Edits to a nanobody designed against an anti-sigma-factor antagonist

The starting design is a 125-residue nanobody whose three binding loops, CDR1 to CDR3, lie across a mostly helical face of an anti-sigma-factor antagonist from Desulfonatronovibrionaceae. All structures and binding effects described here, however plausible, are computed predictions rather than measurements.

Target sequence: MQGEENQLVLKIDQNIVSANAKEIKEKLKESIPQESGTLVVDLGQVDQVDSIGVGVLIATFNSLKKEGKGFKLVNVDDNLYNLFQVMRLNKHFEIEGKN

Starting binder sequence: QVQLVESGGGLVQAGGSLRLSCAASGSVFIILQTGWYRQAPGKQRELVAAIDFNGRTNYADSVKGRFTISRGNAKNTVYLQMNSLSVEDTAVYYCAALVLVDDDEDGSIYEYPYWGQGTQVTVSS

Co-folded model of the target and the binder:
């Protein structure tokens, strides 16, 4: 059986909003896999994302895409999942809701 | 493409009030944030107030408690209620809408600001 692709999982433990956007941006940047692979971001503890927070996620996606790397959001609550679908972000990268 | 039209500017005495309106029109679009910016003569353009897609607001310190940003019922119009105006509020006020744009050719996503033409607010003593 072939092993899994390179995946680096980062769990975010706070809402992604203007007050903490810089800190979260740095955590995401530090978690980008150095080789090919996918950054998986666990949003299970995230209830809110404002316009600055959306910008942080978009910048991270664009950066990964430039390097041929994947981006995936997991454990997204229903409200955020619907928001991201309205914004059509699921067209660009995988977004999984909570089980 | 998005067009923004400001209205409601004019001349008002200090202590008075004005209500600015910003109406967005054009193709179907996703607006992440709508904001009011102002530029006084000889100064850089500065943020006055903004409202996000989820209704969250923020204000410059100089206008907190005096100005209120809100969204109209149809949600394609944003208002700035300006109370207790002073001479320091004299400026051209611009509406800006931050729109989410994707580039299907390279798959990038980015935020793009559309700007209105501006409306003059003049506060006389």
């Amino acid at each position: 059986m072939q092993g899994e692709e390179n995946q680096l999982v980062l769990k975010i433990d706070q809402n992604i909003v203007s007050a903490n956007a810089k800190e979260i941006k740095e955590k995401l940047k530090e978690s980008i896999p150095q080789e090919s692979g996918t950054l998986v971001v666990d949003l299970g503890q995230v209830d809110q994302v404002d316009s600055i927070g959306v910008g942080v996620l978009i910048a991270t996606f664009n950066s990964l895409k430039k390097e041929g790397k994947g981006f995936k959001l997991v454990n997204v609550d229903d409200n955020l999942y619907n928001l991201f679908q309205v914004m059509r972000l699921n067209k660009h990268f995988e977004i999984e809701g909570k089980n | 493409q998005v067009q923004l039209v400001e209205s409601g500017g004019g001349l008002v005495q200090a202590g008075g009030s004005l209500r600015l309106s910003c109406a967005a029109s054009g193709s179907v679009f996703i607006i992440l944030q709508t904001g009011w910016y102002r530029q006084a003569p000889g100064k850089q353009r500065e943020l006055v107030a903004a409202i996000d897609f989820n209704g969250r607001t923020n204000y410059a310190d100089s206008v907190k408690g005096r100005f209120t940003i809100s969204r109209g019922n149809a949600k394609n119009t944003v208002y700035l209620q300006m109370n207790s105006l002073s001479v320091e509020d004299t400026a051209v006020y611009y509406c800006a809408a931050l729109v989410l744009v994707d580039d299907d050719e390279d798959g990038s996503i980015y935020e793009y600001p559309y700007w209105g033409q501006g409306t003059q607010v003049t506060v006389s003593s």

Numbering is sequential along each chain and follows no antibody scheme. In the binder's CDR1, Ile30 rests on target Met87, and Leu32 on target Val54 and Met87. In CDR2, Phe53 covers target Asp50, Ser51, Val54, Leu83 and Met87, while Asp52 hydrogen-bonds to target Ser51 close to the like-charged Asp50. In CDR3, Leu100 meets target Ile58 and Met87, and Ile109 lies against target Ile58, Phe61 and His92, its backbone bonded to Asn62. Binder Asp102 and Asp104 form salt bridges with target Lys91, and further hydrogen bonds tie this loop to target Lys65 and His92. This design is the first lead, and each variant is built from and compared with the current lead.

With Asp52Leu and Phe53Thr in CDR2 and Ser108Gly in CDR3, predicted binding deteriorates sharply relative to the current lead. The variant cannot be placed reliably, so its contacts are unknown. Leucine cannot supply the aspartate's side-chain bonding to target Ser51, threonine offers far less nonpolar surface than the ring it replaces, and glycine may loosen the loop. Any of these could contribute.

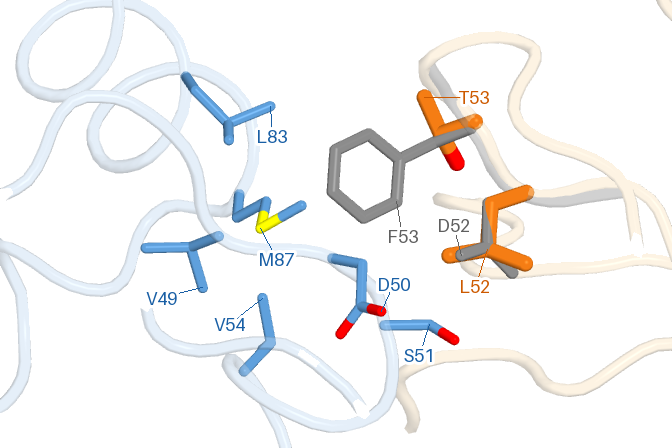
Phe53Thr and Asp52Leu, laid onto the earlier pose near target Asp50, Ser51 and Met87, with old side chains gray, new ones orange and target residues blue. Here and below, any dashes link polar atoms that lie close in one sampled model; only those that persist from model to model count as bonds in the text.

Combining Ile30Tyr in CDR1 with Tyr110His and Glu111Gln in CDR3 is predicted to favor binding. Tyr30 keeps the contact with target Met87 and extends to Val86, plausibly because its ring covers more of this nonpolar patch. His110 gives up a faint contact with target Ile58, and Gln111 only grazes target Gly55. Elsewhere, binder Phe29 settles against target Arg88, and binder Asn54 bonds to the backbone of target Val49. No edit can be credited alone, and all three enter the current lead.

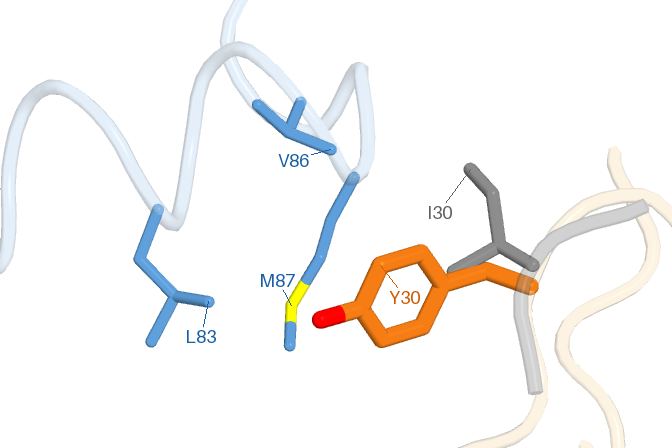
Ile30Tyr beside target Leu83, Val86 and Met87.

For the Tyr30Ser, Gln33Ser and Gly107Asp variant, the computed affinity declines. In CDR1, Ser30 bonds to the backbone of target Met87 but no longer reaches Val86, Ser33 makes no lasting contact, and Phe29 leaves target Arg88. In CDR3, Asp107 trades a backbone bond to target His92 for a salt bridge with Lys65. The new polar contacts apparently do not repay these losses, and the edits are dropped.

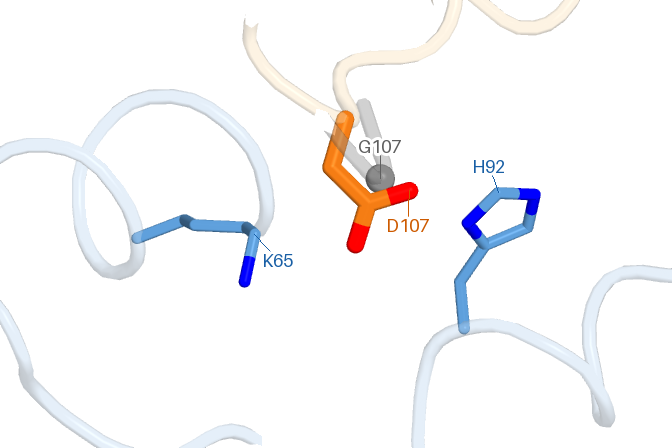
Gly107Asp beside target Lys65 and His92.

When Tyr30Trp is present with the CDR2 edits Asn54Glu and Arg56Lys, the binder's hold is expected to loosen. Trp30 actually covers more of the target, adding Leu83 to Val86 and Met87, but binder Leu32 loses its own contact with that methionine. Glu54 forfeits the bond to the target's Val49 backbone and brings a negative charge near Asp50, while binder Lys56 stays peripheral. The cost may therefore lie in CDR2 as easily as in the larger ring.

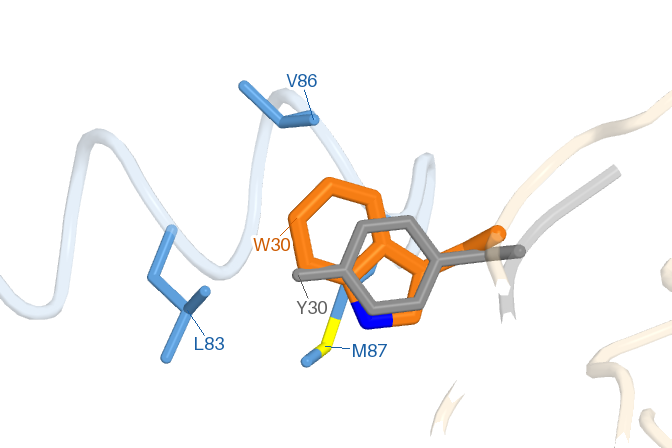
Tyr30Trp beside target Leu83, Val86 and Met87.

With Leu32His and Ser108His, modelled binding falls far below that of the current lead. His32 still touches target Val54 but exchanges Met87 for Ser51. His108, replacing a serine that only skimmed the surface, lies against target Asn62 and Lys65 and bonds to the Asn62 backbone. A polar ring may suit the leucine's nonpolar site poorly, although the added bulk at binder position 108 cannot be cleared.

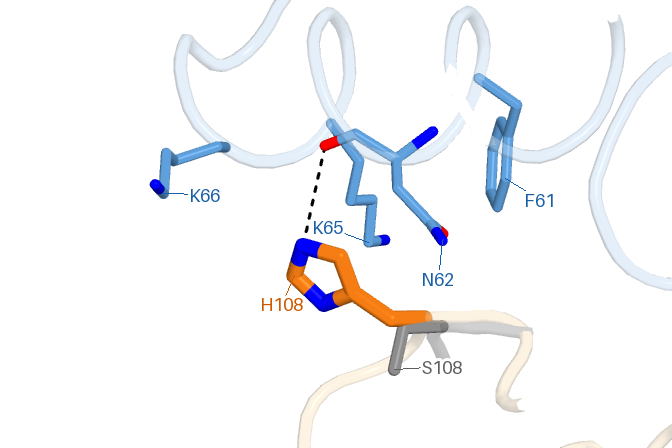
Ser108His among target Phe61, Asn62, Lys65 and Lys66.

Placing Asp52Tyr and Gly107Ser in the binding loops is predicted to disfavor binding. Tyr52 loses the aspartate's hydrogen bonds to target Ser51, and nearby binder Asn54 releases target Val49. Ser107 preserves the backbone bond to target His92. New links from binder Leu32 to target Ser51 and from binder Asp102 to target Lys91 do not rescue the variant, perhaps because the bulky tyrosine unsettles CDR2.

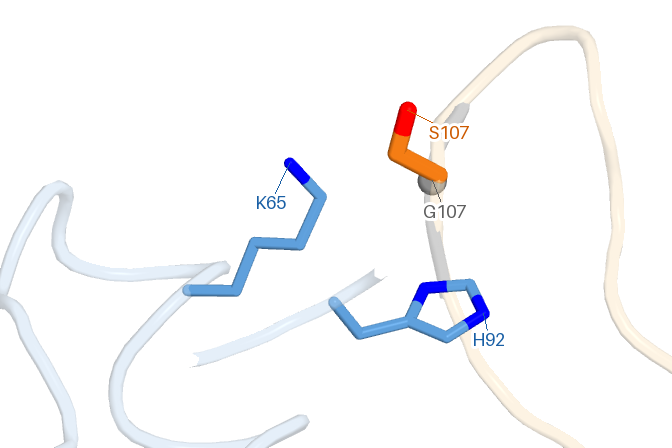
Gly107Ser beside target Lys65 and His92.

For the Tyr30Val, Leu32Ile and Phe53Met variant, the predicted affinity drops. All three new side chains touch target Met87, but Val30 exchanges target Val86 for Arg88, which binder Phe29 vacates, and Ile32 loses target Val54. Met53 gains target Val86 while leaving Asp50, Ser51 and Val54. Nonpolar character alone seems insufficient when the shapes leave target Val54 less well covered.

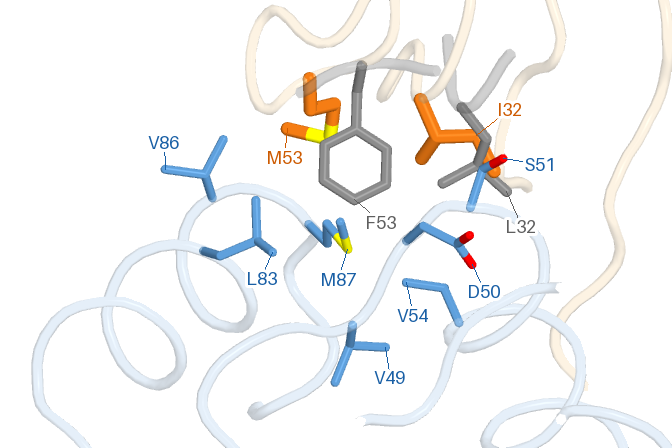
Phe53Met and Leu32Ile near target Val54, Leu83, Val86 and Met87.

Once Asn54Arg and Ile109Trp are present, the modelled hold loosens greatly, and no dependable pose emerges. In the current lead, Asn54 bonds to the target's Val49 backbone and Ile109 fits among target Ile58, Phe61 and His92. Both replacements are much larger, so crowding at either site is a reasonable guess.

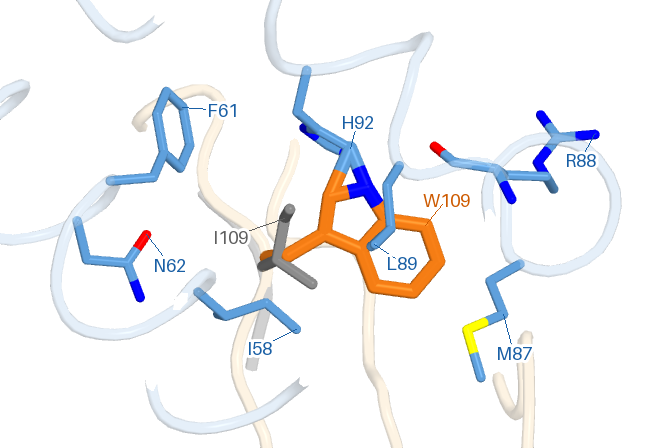
Ile109Trp among target Ile58, Phe61, Asn62 and His92.

With Phe53Arg and Ser108His, predicted binding deteriorates severely against the current lead. The binder's placement becomes too uncertain to read contacts from. Arginine puts a charge where a ring lay on target Val54, Leu83 and Met87, a likely mismatch. However, Ser108His also appeared in an earlier heavy loss and may share the responsibility.

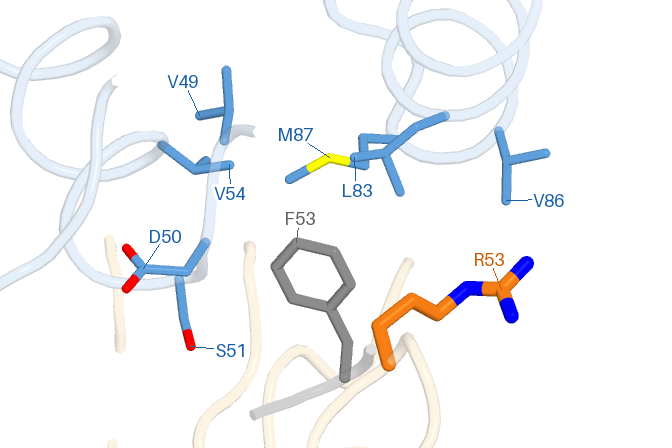
Phe53Arg near target Asp50, Val54, Leu83 and Met87.

Arg56Leu in CDR2, together with Asp102Pro and Asp106Glu in CDR3, has a roughly neutral influence on computed binding. Leu56, like the arginine, only brushes target Asp50. Pro102 loses the hydrogen bond to target His92, and Glu106 loses the backbone bond to target Lys65. These bonds appear dispensable, as polar contacts competing with water often are. The current lead is kept.

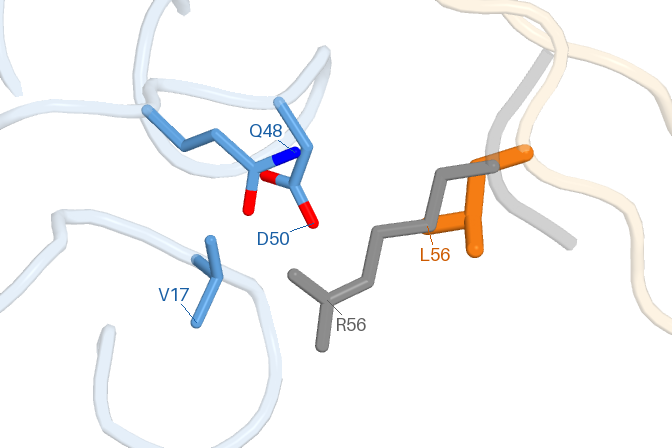
Arg56Leu near target Val17, Gln48 and Asp50.

For the Phe29Ile and Asp106Thr variant, the predicted affinity improves. In CDR1, Ile29 keeps the phenylalanine's contact with target Arg88 and adds Met87, whereas Thr106 lets go of the backbone bond to target Lys65. Fuller enclosure of the methionine is a plausible cause, though removing a charge from the acidic CDR3 may also help. Both edits join the current lead.

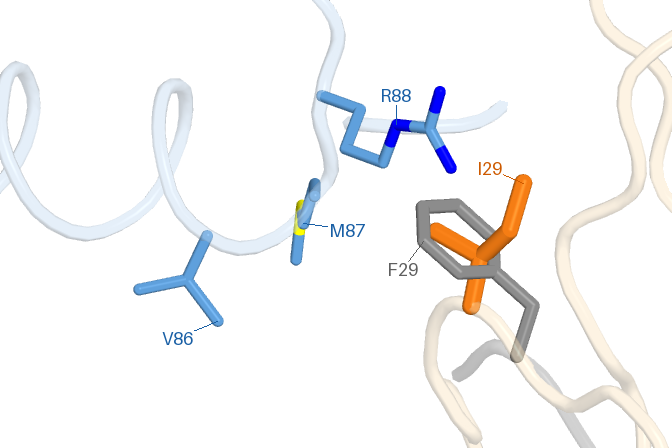
Phe29Ile beside target Val86, Met87 and Arg88.

When Gln33Lys and Val101Glu are both present, the hold is expected to weaken drastically, and the variant has no trustworthy pose. In the current lead, Gln33 scarcely reaches target Ser51 and Val101, in CDR3, has no persistent target contact. The contacts do not explain this result.

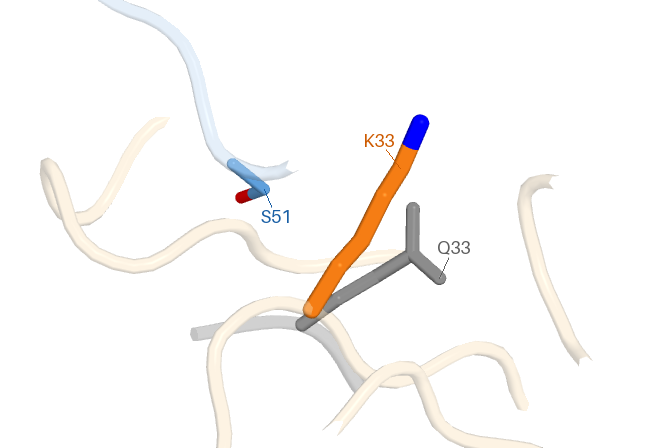
Gln33Lys beside target Ser51.

With Ile29Leu and Leu100Val, modelled binding is far poorer than in the current lead. Leu29 stays on target Arg88 but leaves Met87, and the binder's shorter Val100 hardly reaches that methionine. Binder Asp52 also loses its bonds to target Ser51. Both edits look conservative, yet both withdraw from the same target side chain, which may explain the size of the loss.

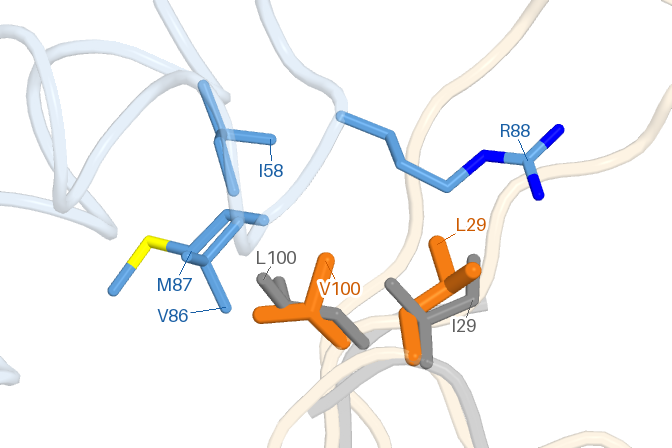
Ile29Leu and Leu100Val near target Ile58, Val86, Met87 and Arg88.

Introducing Ile29Gln and Asp52Asn has little net influence on predicted binding, and neither is kept. Gln29 remains on target Arg88 and replaces the packing against Met87 with a hydrogen bond to its backbone. Asn52 loses the bonds to target Ser51 but also removes the like charge beside Asp50. Gains and losses may cancel.

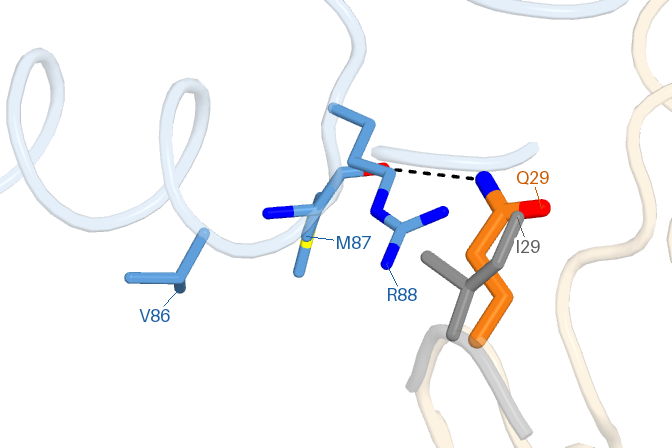
Ile29Gln beside target Val86, Met87 and Arg88.

For the Val28Ile and Gln33Lys variant, the computed affinity rises, and both CDR1 edits pass into the current lead. The contacts offer no explanation: position 28 stays clear of the target, Lys33 only grazes target Ser51 as the glutamine did, and binder Asp52 loses its hydrogen bonds to that serine. Since Lys33 is tolerated here, its earlier failure probably arose from Val101Glu or from that particular pairing.

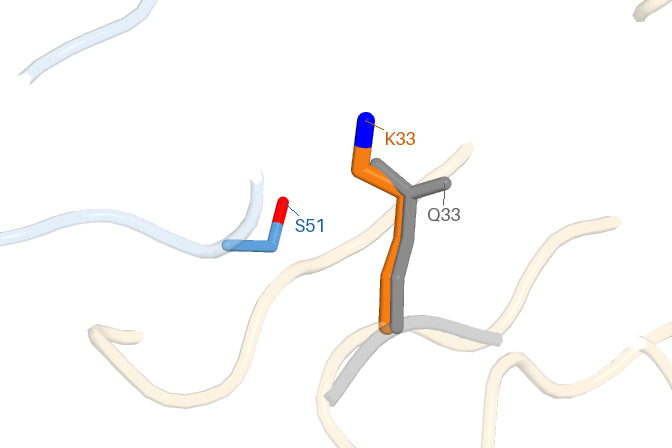
Gln33Lys next to target Ser51.

Once Tyr30Arg and Asp102Tyr are present, the predicted hold slackens greatly, with no well-defined pose. Arginine replaces the ring lying on target Val86 and Met87 with a flexible, charged chain. Tyrosine removes the aspartate bonded to target His92, but that bond was lost earlier without evident cost, so suspicion falls on Arg30 or on the bulk of Tyr102.

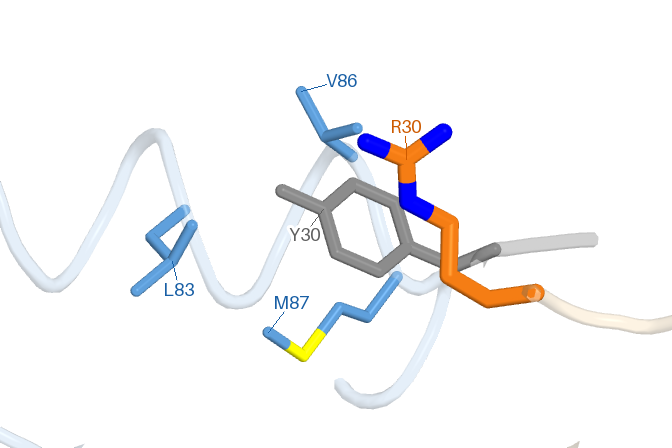
Tyr30Arg beside target Leu83, Val86 and Met87.

With Phe53Arg and Thr106Tyr, computed binding deteriorates steeply relative to the current lead, and the binder docks differently. Arg53 bonds to target Ser51 and touches Met87, but lacks the ring's contacts with Asp50, Val54 and Leu83. Tyr106 lies near target Lys22 instead of Lys65. A second large loss involving Arg53 strengthens the inference that this site prefers a nonpolar ring.

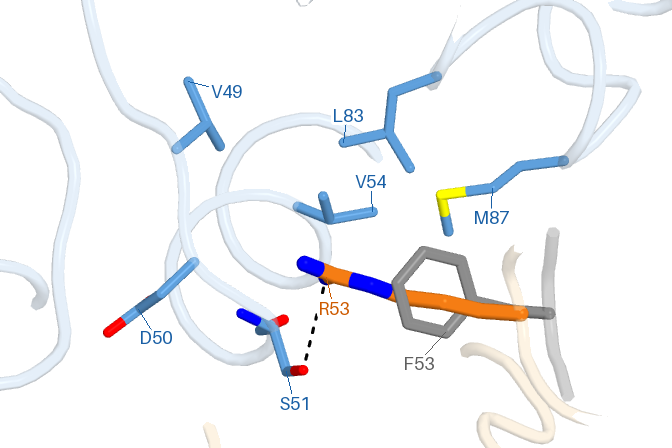
Phe53Arg near target Ser51, Val54, Leu83 and Met87, with the old binder laid onto the new pose.

Together, Tyr30Asn, Leu32Asp and Ser108Arg are predicted to disfavor binding strongly. The pose shifts, with Asn30 leaving target Val86 to touch Val54, Ile58 and Met87 and bond to the Ser51 backbone. Binder Asp32 exchanges packing on target Val54 for a bond to Ser51, and binder Arg108 ends up near target Lys25. Making CDR1 polar probably removes surface that held the original orientation.

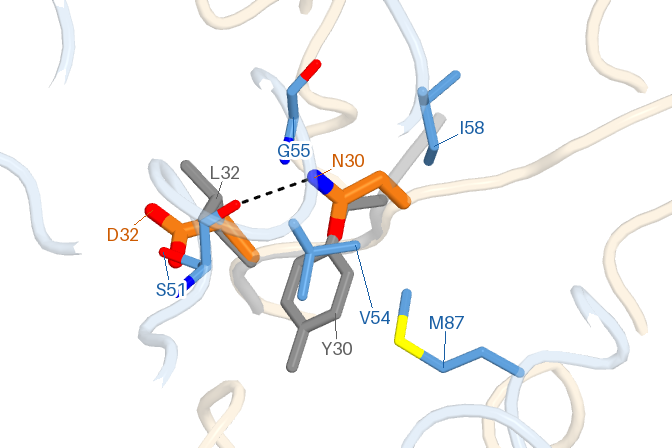
Tyr30Asn and Leu32Asp near target Ser51, Val54, Ile58 and Met87, with the old binder laid onto the new pose.

The best design overall carries Val28Ile, Phe29Ile, Ile30Tyr, Gln33Lys, Asp106Thr, Tyr110His and Glu111Gln. Its interface is modelled with confidence, and its predicted binding is far better than that of the starting design.

Final binder sequence: QVQLVESGGGLVQAGGSLRLSCAASGSIIYILKTGWYRQAPGKQRELVAAIDFNGRTNYADSVKGRFTISRGNAKNTVYLQMNSLSVEDTAVYYCAALVLVDDDETGSIHQYPYWGQGTQVTVSS

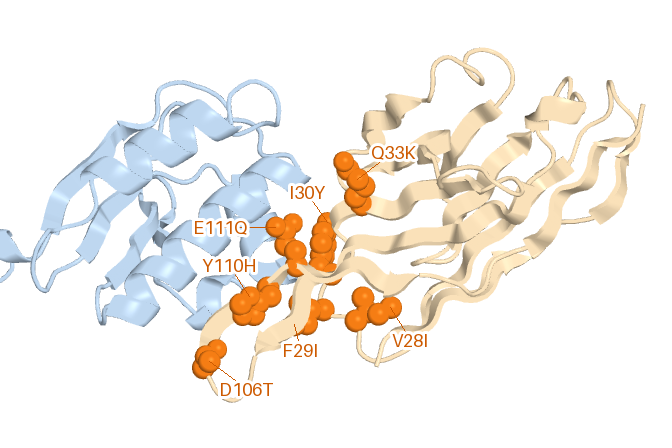
The whole final complex, with the target pale blue, the binder pale orange and side chains that differ from the start as orange spheres.

The predictions favor a binder that surrounds target Met87 and its nonpolar neighbors with closely fitting side chains. On the binder, this means isoleucine at 29 against target Met87 and Arg88, tyrosine at 30 over target Val86 and Met87, leucine at 32 on target Val54, phenylalanine at 53 spanning target Val54, Leu83 and Met87, and a leucine at 100 long enough to reach the methionine. Binder Ile109 covers the adjoining patch of target Ile58, Phe61 and His92, while Asn54 and the Gly107 backbone on the binder supply hydrogen bonds to target Val49 and His92. The bonds from binder positions 52, 102 and 106 appear less important.

Because the edits came in groups, each positional preference remains an inference. With that limit, the predictions argue against charged or small polar residues at binder positions 30, 32 and 53, a shorter side chain at 100, an acid at 101, and added bulk at 52, 54, 108 or 109. They generally favor keeping the nonpolar fit over trading it for a new hydrogen bond or salt bridge.